# Substitutions in an antibody Fv against a bacterial HTH hxlR-type domain-containing protein

Target, an HTH hxlR-type domain-containing protein: MNRTDIQNGSYADCPIRMILARISDKWSILTLFTLTQAPVMRFNELQKTIPDISQKMLTVTLRTLEEDGLVKRQIYAQVPPKVEYSLTDRAMSLLPHINSLISWAQENMDDIINDRKTRRGK

Starting Fv, numbered sequentially along each chain: VH: EVQLVESGGGVVQPGGSLRLSCVASGFTISKDLMNWVRQAPGKGLEWVAFVRQSVDNEYYAESVRGRFTISRDDSKNTVFLQMDSLRPEDTAIYYCAKLPRIFSPNPKERRKDHWGQGTLVTVSS VL: QSALTQPASVSGSPGQSITISCTGTTSDVKKIYMVSWYQQHPGKAPKAIIFDTTMRPSGISNRFSGSKFGNTASLTISGLQAEDEADYYCAARSSNAFALFGGGTKVTVL

Computed backbone of the complex, before any changes:
């Protein structure tokens, strides 16, 4: 993506828009943060850990994250085959920025809620 | 009133075995990462192992891989460390710990850590 | 040799600020992530004071701050107090290791 794409108002394939879409996607964020809990995790471990995620949704989520270079999928040749998922360096460099946003939200949440109560109570 | 209490330490000869227990009270260990961290006398901290919901969800430091087994019994709110083929370099205080995580499924525990007071393991002739 | 390098000791006077560094020491530790800092007083269990590089656990004073620039993480203690005298350990994840500890830094309050 270049400056002209931004100036023309086209965000269709903009890397910024793709990253914001991942931050906005509940299953992608939960999967990424779940993967921080171990060096590697298998599919069934991820599914058990992420509340309410379906097998279909986790499959799609992992494929999307792998295609974006945020998740690495490793297959070990054994019987039965072992498949492991882990965070890439790209994902590990991204997560501190997401954590900063979450930390800001946690620090301000009570004040935001209280301000809503005050304004709604007139 | 969160408490982690380790037990099972003691003196053992090289090649021997010990089983450590860590009983939690005041919080529920299910769905949290539980860790063993050790500290040799006069030395720094060394991470040993962690466990999540099952033994399939465990990870070990290279120095203990194949000799130590971490496990948990959620019905007893307890974490275990089975230590086999013990060596003199395994001599340490062993701490059970729950560490903070921003995306914990338990909101009360996100920004908290809990440590036991440790149990001493001495491996010597 | 620890995979993470910390100074052996750091000292300061009450009210001053001090900084402890934590850097990867081998070719295999090219980038560190998710840095934690632990405080340990003599005869006591460790306590987390920073996790996820910059976050403070509940009840930890904002005099403690964590940062990272390049492959060096830093713990800064501002307004140094006598009770800050302790050993401090960094821990981090790298591309090829889940949990690395530094060798520790003894902080002395003069």
């Amino acid at each position: 993506m270049n400056r002209t794409d931004i100036q023309n108002g086209s965000y269709a394939d903009c890397p910024i828009r793709m990253i914001l879409a991942r931050i906005s996607d509940k299953w992608s964020i939960l999967t990424l943060f779940t993967l921080t809990q171990a060096p590697v995790m298998r599919f069934n471990e991820l599914q058990k850990t992420i509340p309410d995620i379906s097998q279909k949704m986790l499959t799609v989520t992992l494929r999307t994250l792998e295609e974006d270079g945020l998740v690495k999928r490793q297959i070990y040749a054994q019987v039965p085959p072992k498949v492991e998922y882990s965070l890439t360096d790209r994902a590990m460099s991204l997560l501190p920025h997401i954590n900063s946003l979450i930390s800001w939200a946690q620090e301000n949440m009570d004040d935001i809620i209280n301000d809503r109560k005050t304004r709604r109570g007139k | 009133e969160v408490q982690l209490v380790e037990s099972g330490g003691g003196v053992v000869q090289p090649g021997g075995s010990l089983r450590l227990s860590c009983v939690a009270s005041g919080f529920t260990i299910s769905k949290d990462l539980m860790n063993w961290v050790r500290q040799a006398p006069g030395k720094g901290l060394e991470w040993v192992a962690f466990v999540r919901q099952s033994v399939d969800n465990e990870y070990y430091a290279e120095s203990v891989r194949g000799r130590f087994t971490i496990s948990r019994d959620d019905s007893k709110n307890t974490v275990f460390l089975q230590m086999d083929s013990l060596r003199p370099e395994d001599t340490a205080i062993y701490y059970c710990a729950k560490l903070p995580r921003i995306f914990s499924p338990n909101p009360k525990e996100r920004r908290k850590d809990h440590w036991g007071q440790g149990t001493l393991v001495t491996v010597s002739s | 040799q620890s995979a993470l390098t910390q100074p052996a000791s750091v000292s300061g006077s009450p009210g001053q600020s001090i900084t402890i560094s934590c850097t990867g020491t081998t070719s295999d530790v090219k980038k560190i992530y998710m840095v934690s800092w632990y405080q340990q007083h003599p005869g006591k269990a460790p306590k987390a004071i920073i996790f996820d590089t910059t976050m403070r656990p509940s009840g930890i004073s904002n005099r403690f701050s964590g940062s990272k620039f390049g492959n060096t993480a830093s713990l800064t203690i501002s307004g140094l107090q006598a009770e800050d005298e302790a050993d401090y350990y960094c821990a981090a994840r790298s591309s090829n290791a889940f949990a690395l500890f530094g060798g520790g830094t003894k902080v002395t309050v003069l």

Every structure described here, and every gain, loss or lack of effect, was estimated by computation rather than measured.

## Heavy-chain Y59S + I102E + R110T and light-chain R93Y

In the starting design, heavy-chain Y59 in CDR-H2 rested on target P39. In CDR-H3, I102 met the target's own I102, and R110 grazed target Q106. Light-chain R93 in CDR-L3 lay against target M92.

Replacing all four was predicted to be severely damaging, and the starting design remained the current lead. The variant could not be placed reliably on the target. Losing an aromatic ring and putting a charge into a hydrophobic contact were plausible causes, but neither was tested alone.

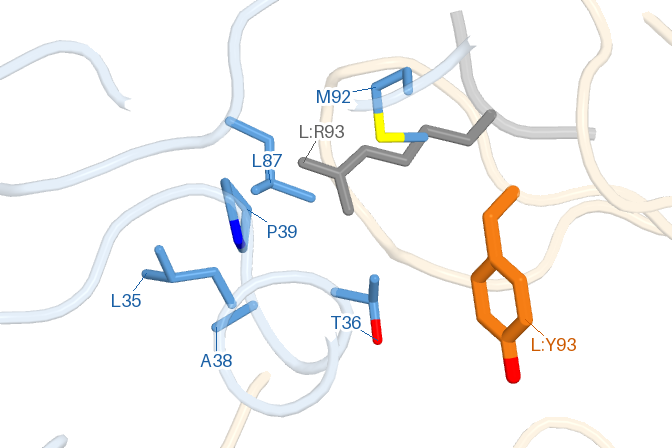
Light-chain R93Y, with the old side chain in gray, the new one in orange, and target residues including T36 and M92 in blue. Only one of the repeated predictions is pictured each time, with dashes for its possible hydrogen bonds; only those that persist from model to model count as bonds in the text.

## Heavy-chain N57G + I102T + F103H and light-chain R93I

Heavy-chain N57 only brushed target M41, whereas heavy-chain I102 and F103 together covered a helical patch formed by target I29, F33 and I102. Light-chain R93 leaned on target M92.

By the model, this variant was far less likely to bind, and it was discarded. No dependable binding arrangement emerged. Threonine and histidine may have been too small and polar for the hydrophobic patch, although the other substitutions could also have contributed.

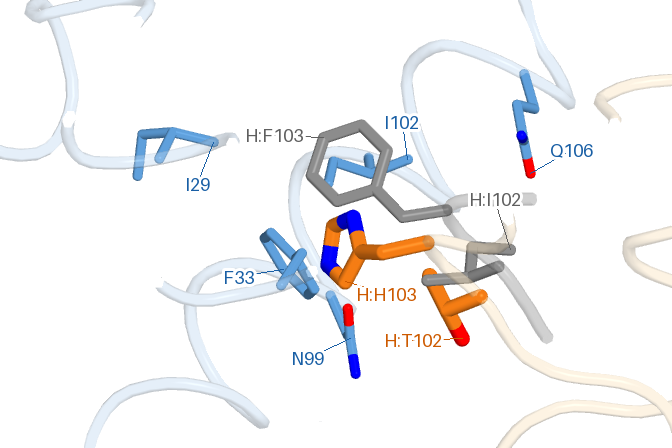
Heavy-chain I102T + F103H, superimposed on the earlier design's pose, with target I29, F33, N99, I102 and Q106.

## Heavy-chain L33N + V55I + N57K + P107V

L33 in CDR-H1 sat against target Q37, and N57 in CDR-H2 skimmed target M41. Heavy-chain V55 and P107 had no lasting contact with the target.

The combination was predicted to be advantageous and became the current lead. Heavy-chain I55 now reached target E45 and K48, and heavy-chain K57 also met E45. Heavy-chain N33 kept only a faint contact with target Q37, V107 stayed free, and I102 gained a contact with target F33. The larger isoleucine and a positive lysine beside a glutamate probably extended the interface, though their separate contributions were unknown.

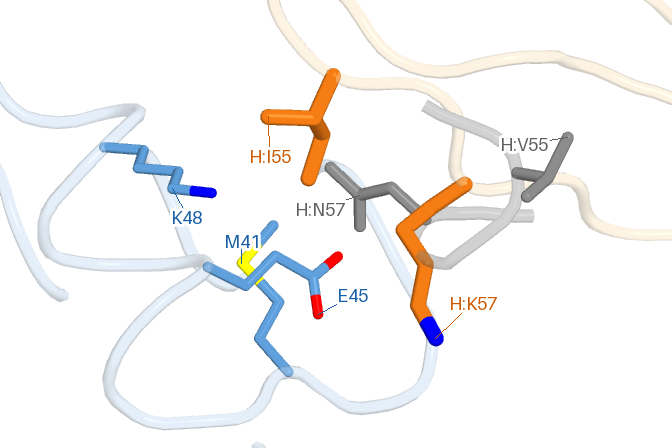
Heavy-chain V55I + N57K with target M41, E45 and K48.

## Heavy-chain I55L + R101N and light-chain D52S + R93K

Heavy-chain I55 contacted target E45 and K48, while heavy-chain R101 and light-chain D52 lightly touched target Q37 and N99, respectively. Light-chain R93 lay on target M92 and hydrogen-bonded to the backbone of target T36.

The variant was much less likely to bind than the current lead, by the model, and was dropped. It had no trustworthy pose to inspect. Even conservative exchanges can matter: leucine branches differently from isoleucine, and lysine keeps arginine's charge without its hydrogen-bonding geometry.

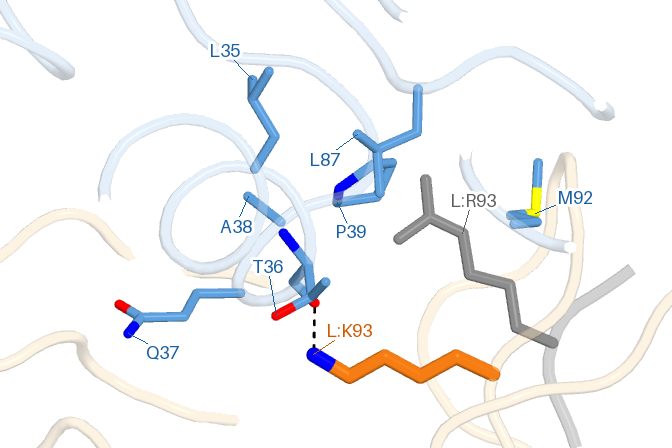
Light-chain R93K among target residues including T36, Q37 and M92.

## Heavy-chain L99P + N106S

Both positions lay in CDR-H3, and neither original residue touched the target consistently.

The model rated the variant more likely to bind, making it the current lead. The new residues also stayed off the target. Elsewhere, the backbone of heavy-chain I102 formed a hydrogen bond to target Q106, and heavy-chain R110 settled against that same glutamine. Heavy-chain K57 lost target E45, and heavy-chain F103 lost target I29. Because proline restricts the backbone, a better-positioned loop was a reasonable explanation, but the serine could equally have mattered.

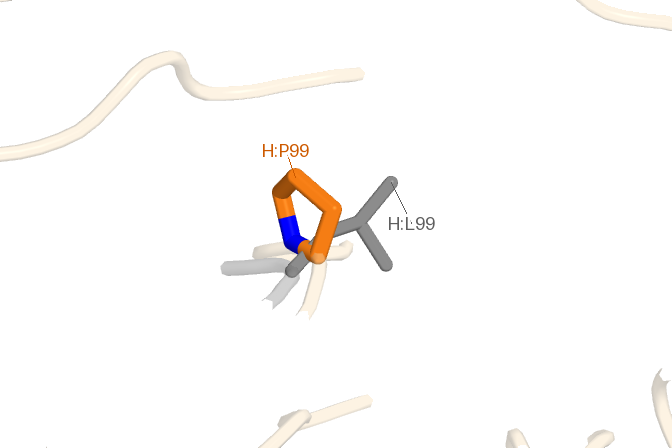
Heavy-chain L99P, with no target residue near enough to draw.

## Heavy-chain F50V and light-chain R93N

F50 in CDR-H2 covered target A38, and light-chain R93 still bridged target T36 and M92.

Predicted to be highly damaging, this pair was not kept. Heavy-chain V50 lost steady contact, and light-chain N93 merely grazed target T36 and Q37. Some contacts formed elsewhere, but heavy-chain R52 let go of target M41 and T49. Both replacements were probably too short to reach what their predecessors had held.

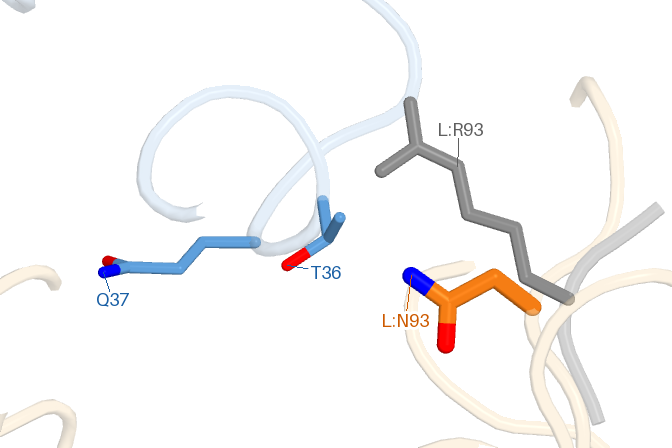
Light-chain R93N with target T36 and Q37, the old binder superimposed on the new pose.

## Heavy-chain R52E + R101E + K108E and light-chain A99V

Heavy-chain R52 lay against target M41 and hydrogen-bonded to target T49, while heavy-chain R101 brushed target Q37. Heavy-chain K108 and light-chain A99 had no regular partner on the target.

These substitutions made binding less likely, by the model, and the current lead stood. Heavy-chain E52 and E101 made only marginal contacts. Although heavy-chain S54 took over a hydrogen bond to target T49, CDR-H3 lost its contacts with target Q106. Three simultaneous charge reversals may have disturbed the loops.

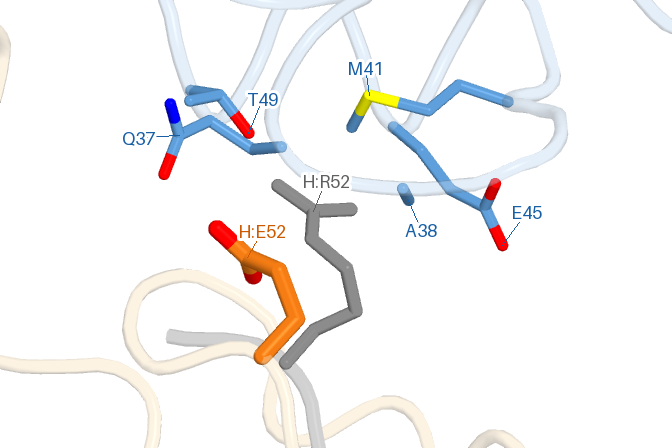
Heavy-chain R52E with target Q37, A38, M41, E45 and T49.

## Heavy-chain K108E

This variant isolated one of those reversals, at a CDR-H3 lysine without persistent target contact.

The substitution was predicted to be damaging and was set aside. The glutamate did not engage the target either. Heavy-chain Q53 gained a hydrogen bond to target Q37, but heavy-chain R110 came away from target Q106, suggesting an indirect effect of charge on the loop.

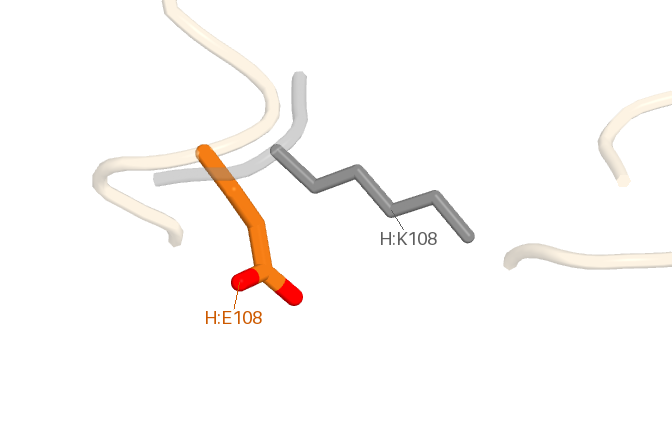
Heavy-chain K108E, with no target residue within drawing range.

## Heavy-chain R52Q

The CDR-H2 arginine that touched target M41 and hydrogen-bonded to target T49 was changed to glutamine.

The prediction was advantageous, and this variant became the current lead. Heavy-chain Q52 kept the M41 contact without the hydrogen bond, and heavy-chain K57 returned to target E45. A shorter, neutral side chain may have let the nearby lysine approach that glutamate while still covering the methionine, which E52 in the earlier combination had not done.

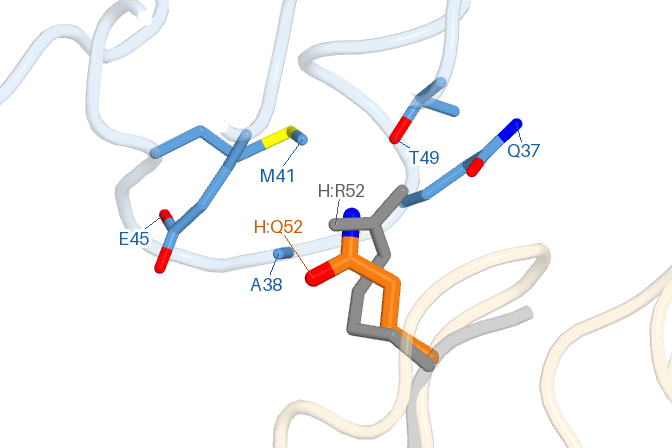
Heavy-chain R52Q with target Q37, A38, M41, E45 and T49.

## Heavy-chain P105F

P105 in CDR-H3 made no sustained contact with the target.

Phenylalanine was predicted to be tolerated, with no clear gain, so the current lead was retained. The ring reached target P51. That added contact may have been too peripheral to matter, or offset by the loss of proline's rigidity.

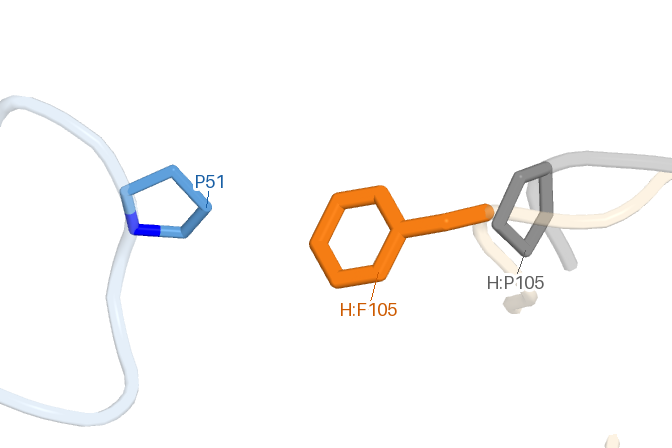
Heavy-chain P105F with target P51.

## Heavy-chain D32N and light-chain F98L

D32 in CDR-H1 had no stable target contact, whereas F98 in CDR-L3 spread across target Q37, A38 and P39.

Binding became far less likely, by the model, and the pair was rejected. Light-chain L98 reached only P39, and heavy-chain N32 remained unengaged. Light-chain Y33 traded its contact with target S93 for a hydrogen bond to target D89. Leucine apparently could not replace the broad face of the aromatic ring.

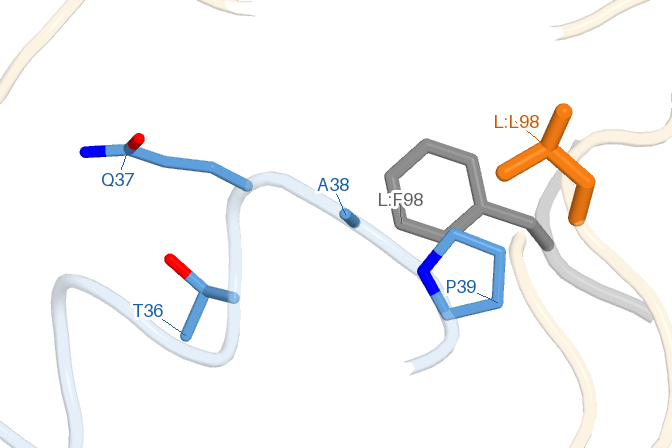
Light-chain F98L with target T36, Q37, A38 and P39.

## Light-chain N96S + F98L

Here the ring spanning target Q37 to P39 was replaced along with N96, a CDR-L3 neighbor lacking steady target contact.

This pairing was predicted to be damaging, though less severely, and was not carried forward. Leucine again held only target P39. Light-chain Y33 lost target S93, and light-chain S95 lost its hydrogen bond to target D89. The shared F98L was the likeliest cause in both variants, although it was never tested alone.

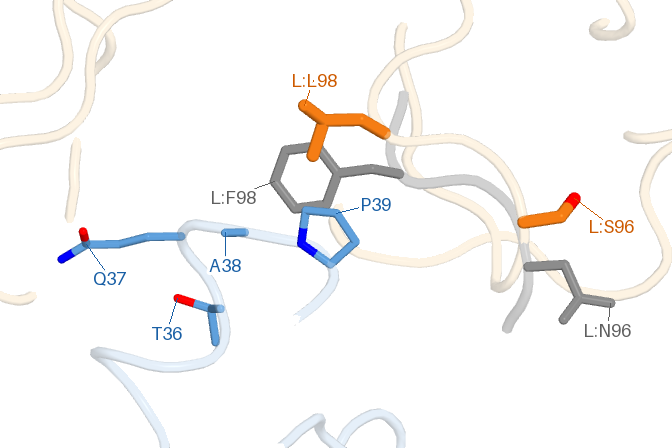
Light-chain N96S + F98L with target T36, Q37, A38 and P39.

## Heavy-chain R111G and light-chain Y33T

R111 in CDR-H3 lay against target S103 and hydrogen-bonded to it. Y33 in CDR-L1 covered target D89, M92 and S93.

The model judged this variant far less likely to bind than the current lead, which was kept. No reliable complex was obtained. Removing two large side chains probably withdrew support from both ends of this helical stretch, and glycine may also have loosened CDR-H3.

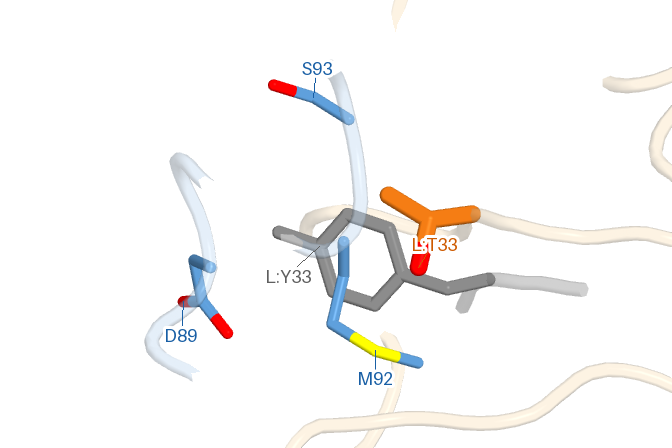
Light-chain Y33T with target D89, M92 and S93.

## Light-chain S94D

S94 in CDR-L3 made a glancing contact with target M92.

Aspartate was predicted to be damaging, so serine stayed. The new side chain had no consistent target contact, a small change that did not explain the result. Repulsion from target D89 was one possibility.

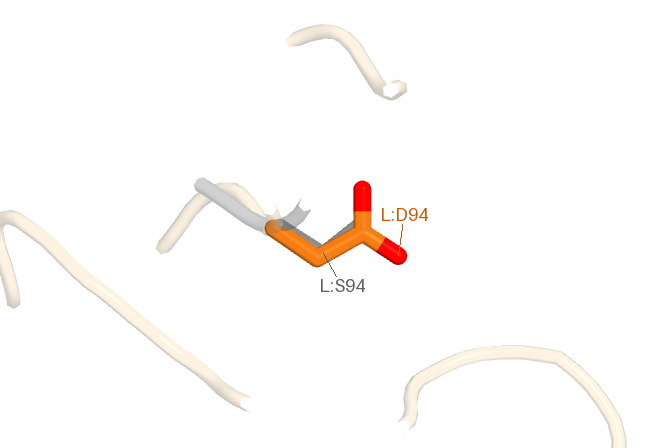
Light-chain S94D, with no target residue close enough to show.

## Light-chain K31Q

K31 in CDR-L1 only just reached target D89.

By the model, the variant was about as likely to bind as the current lead, which it did not replace. Glutamine made no lasting contact, suggesting that the lysine's charge had contributed little.

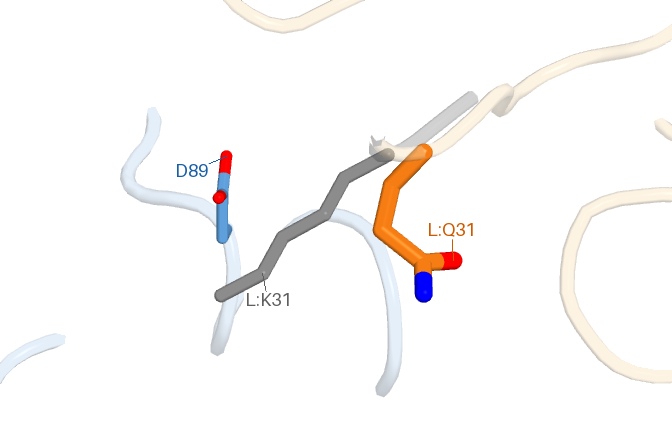
Light-chain K31Q with target D89.

## Heavy-chain L33N + R52Q + V55I + N57K + L99P + N106S + P107V

The best design carried these seven substitutions and an unchanged light chain. By the model, it was far more likely to bind than the starting design, and its interface was predicted with moderate confidence.

Final Fv: VH: EVQLVESGGGVVQPGGSLRLSCVASGFTISKDNMNWVRQAPGKGLEWVAFVQQSIDKEYYAESVRGRFTISRDDSKNTVFLQMDSLRPEDTAIYYCAKPPRIFSPSVKERRKDHWGQGTLVTVSS VL: QSALTQPASVSGSPGQSITISCTGTTSDVKKIYMVSWYQQHPGKAPKAIIFDTTMRPSGISNRFSGSKFGNTASLTISGLQAEDEADYYCAARSSNAFALFGGGTKVTVL

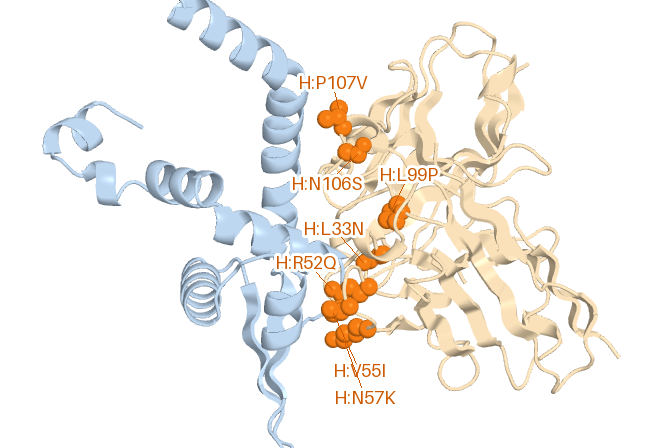
The final complex, with the target in pale blue, the binder in pale orange, and side chains that differ from the start as orange spheres.

Against target Q37 to P39, the predictions favored aromatic side chains at heavy-chain F50 and Y59 and light-chain F98. Nearby, they favored neutral heavy-chain Q52 on target M41, branched heavy-chain I55 on target E45 and K48, and positive heavy-chain K57, which formed a salt bridge with E45.

The favored design also kept hydrophobic heavy-chain I102 and F103 on target F33, and heavy-chain R111 hydrogen-bonded to target S103. Large light-chain residues Y33, M34 and R93 surrounded target M92, with the arginine bonded to the backbone of target T36 and light-chain S95 bonded to target D89.

The predictions argued against negative charge at heavy-chain 108 or light-chain 94, each tested alone. On evidence from combinations only, they also argued against shrinking the aromatic contacts, making heavy-chain 102 and 103 polar, or replacing light-chain R93.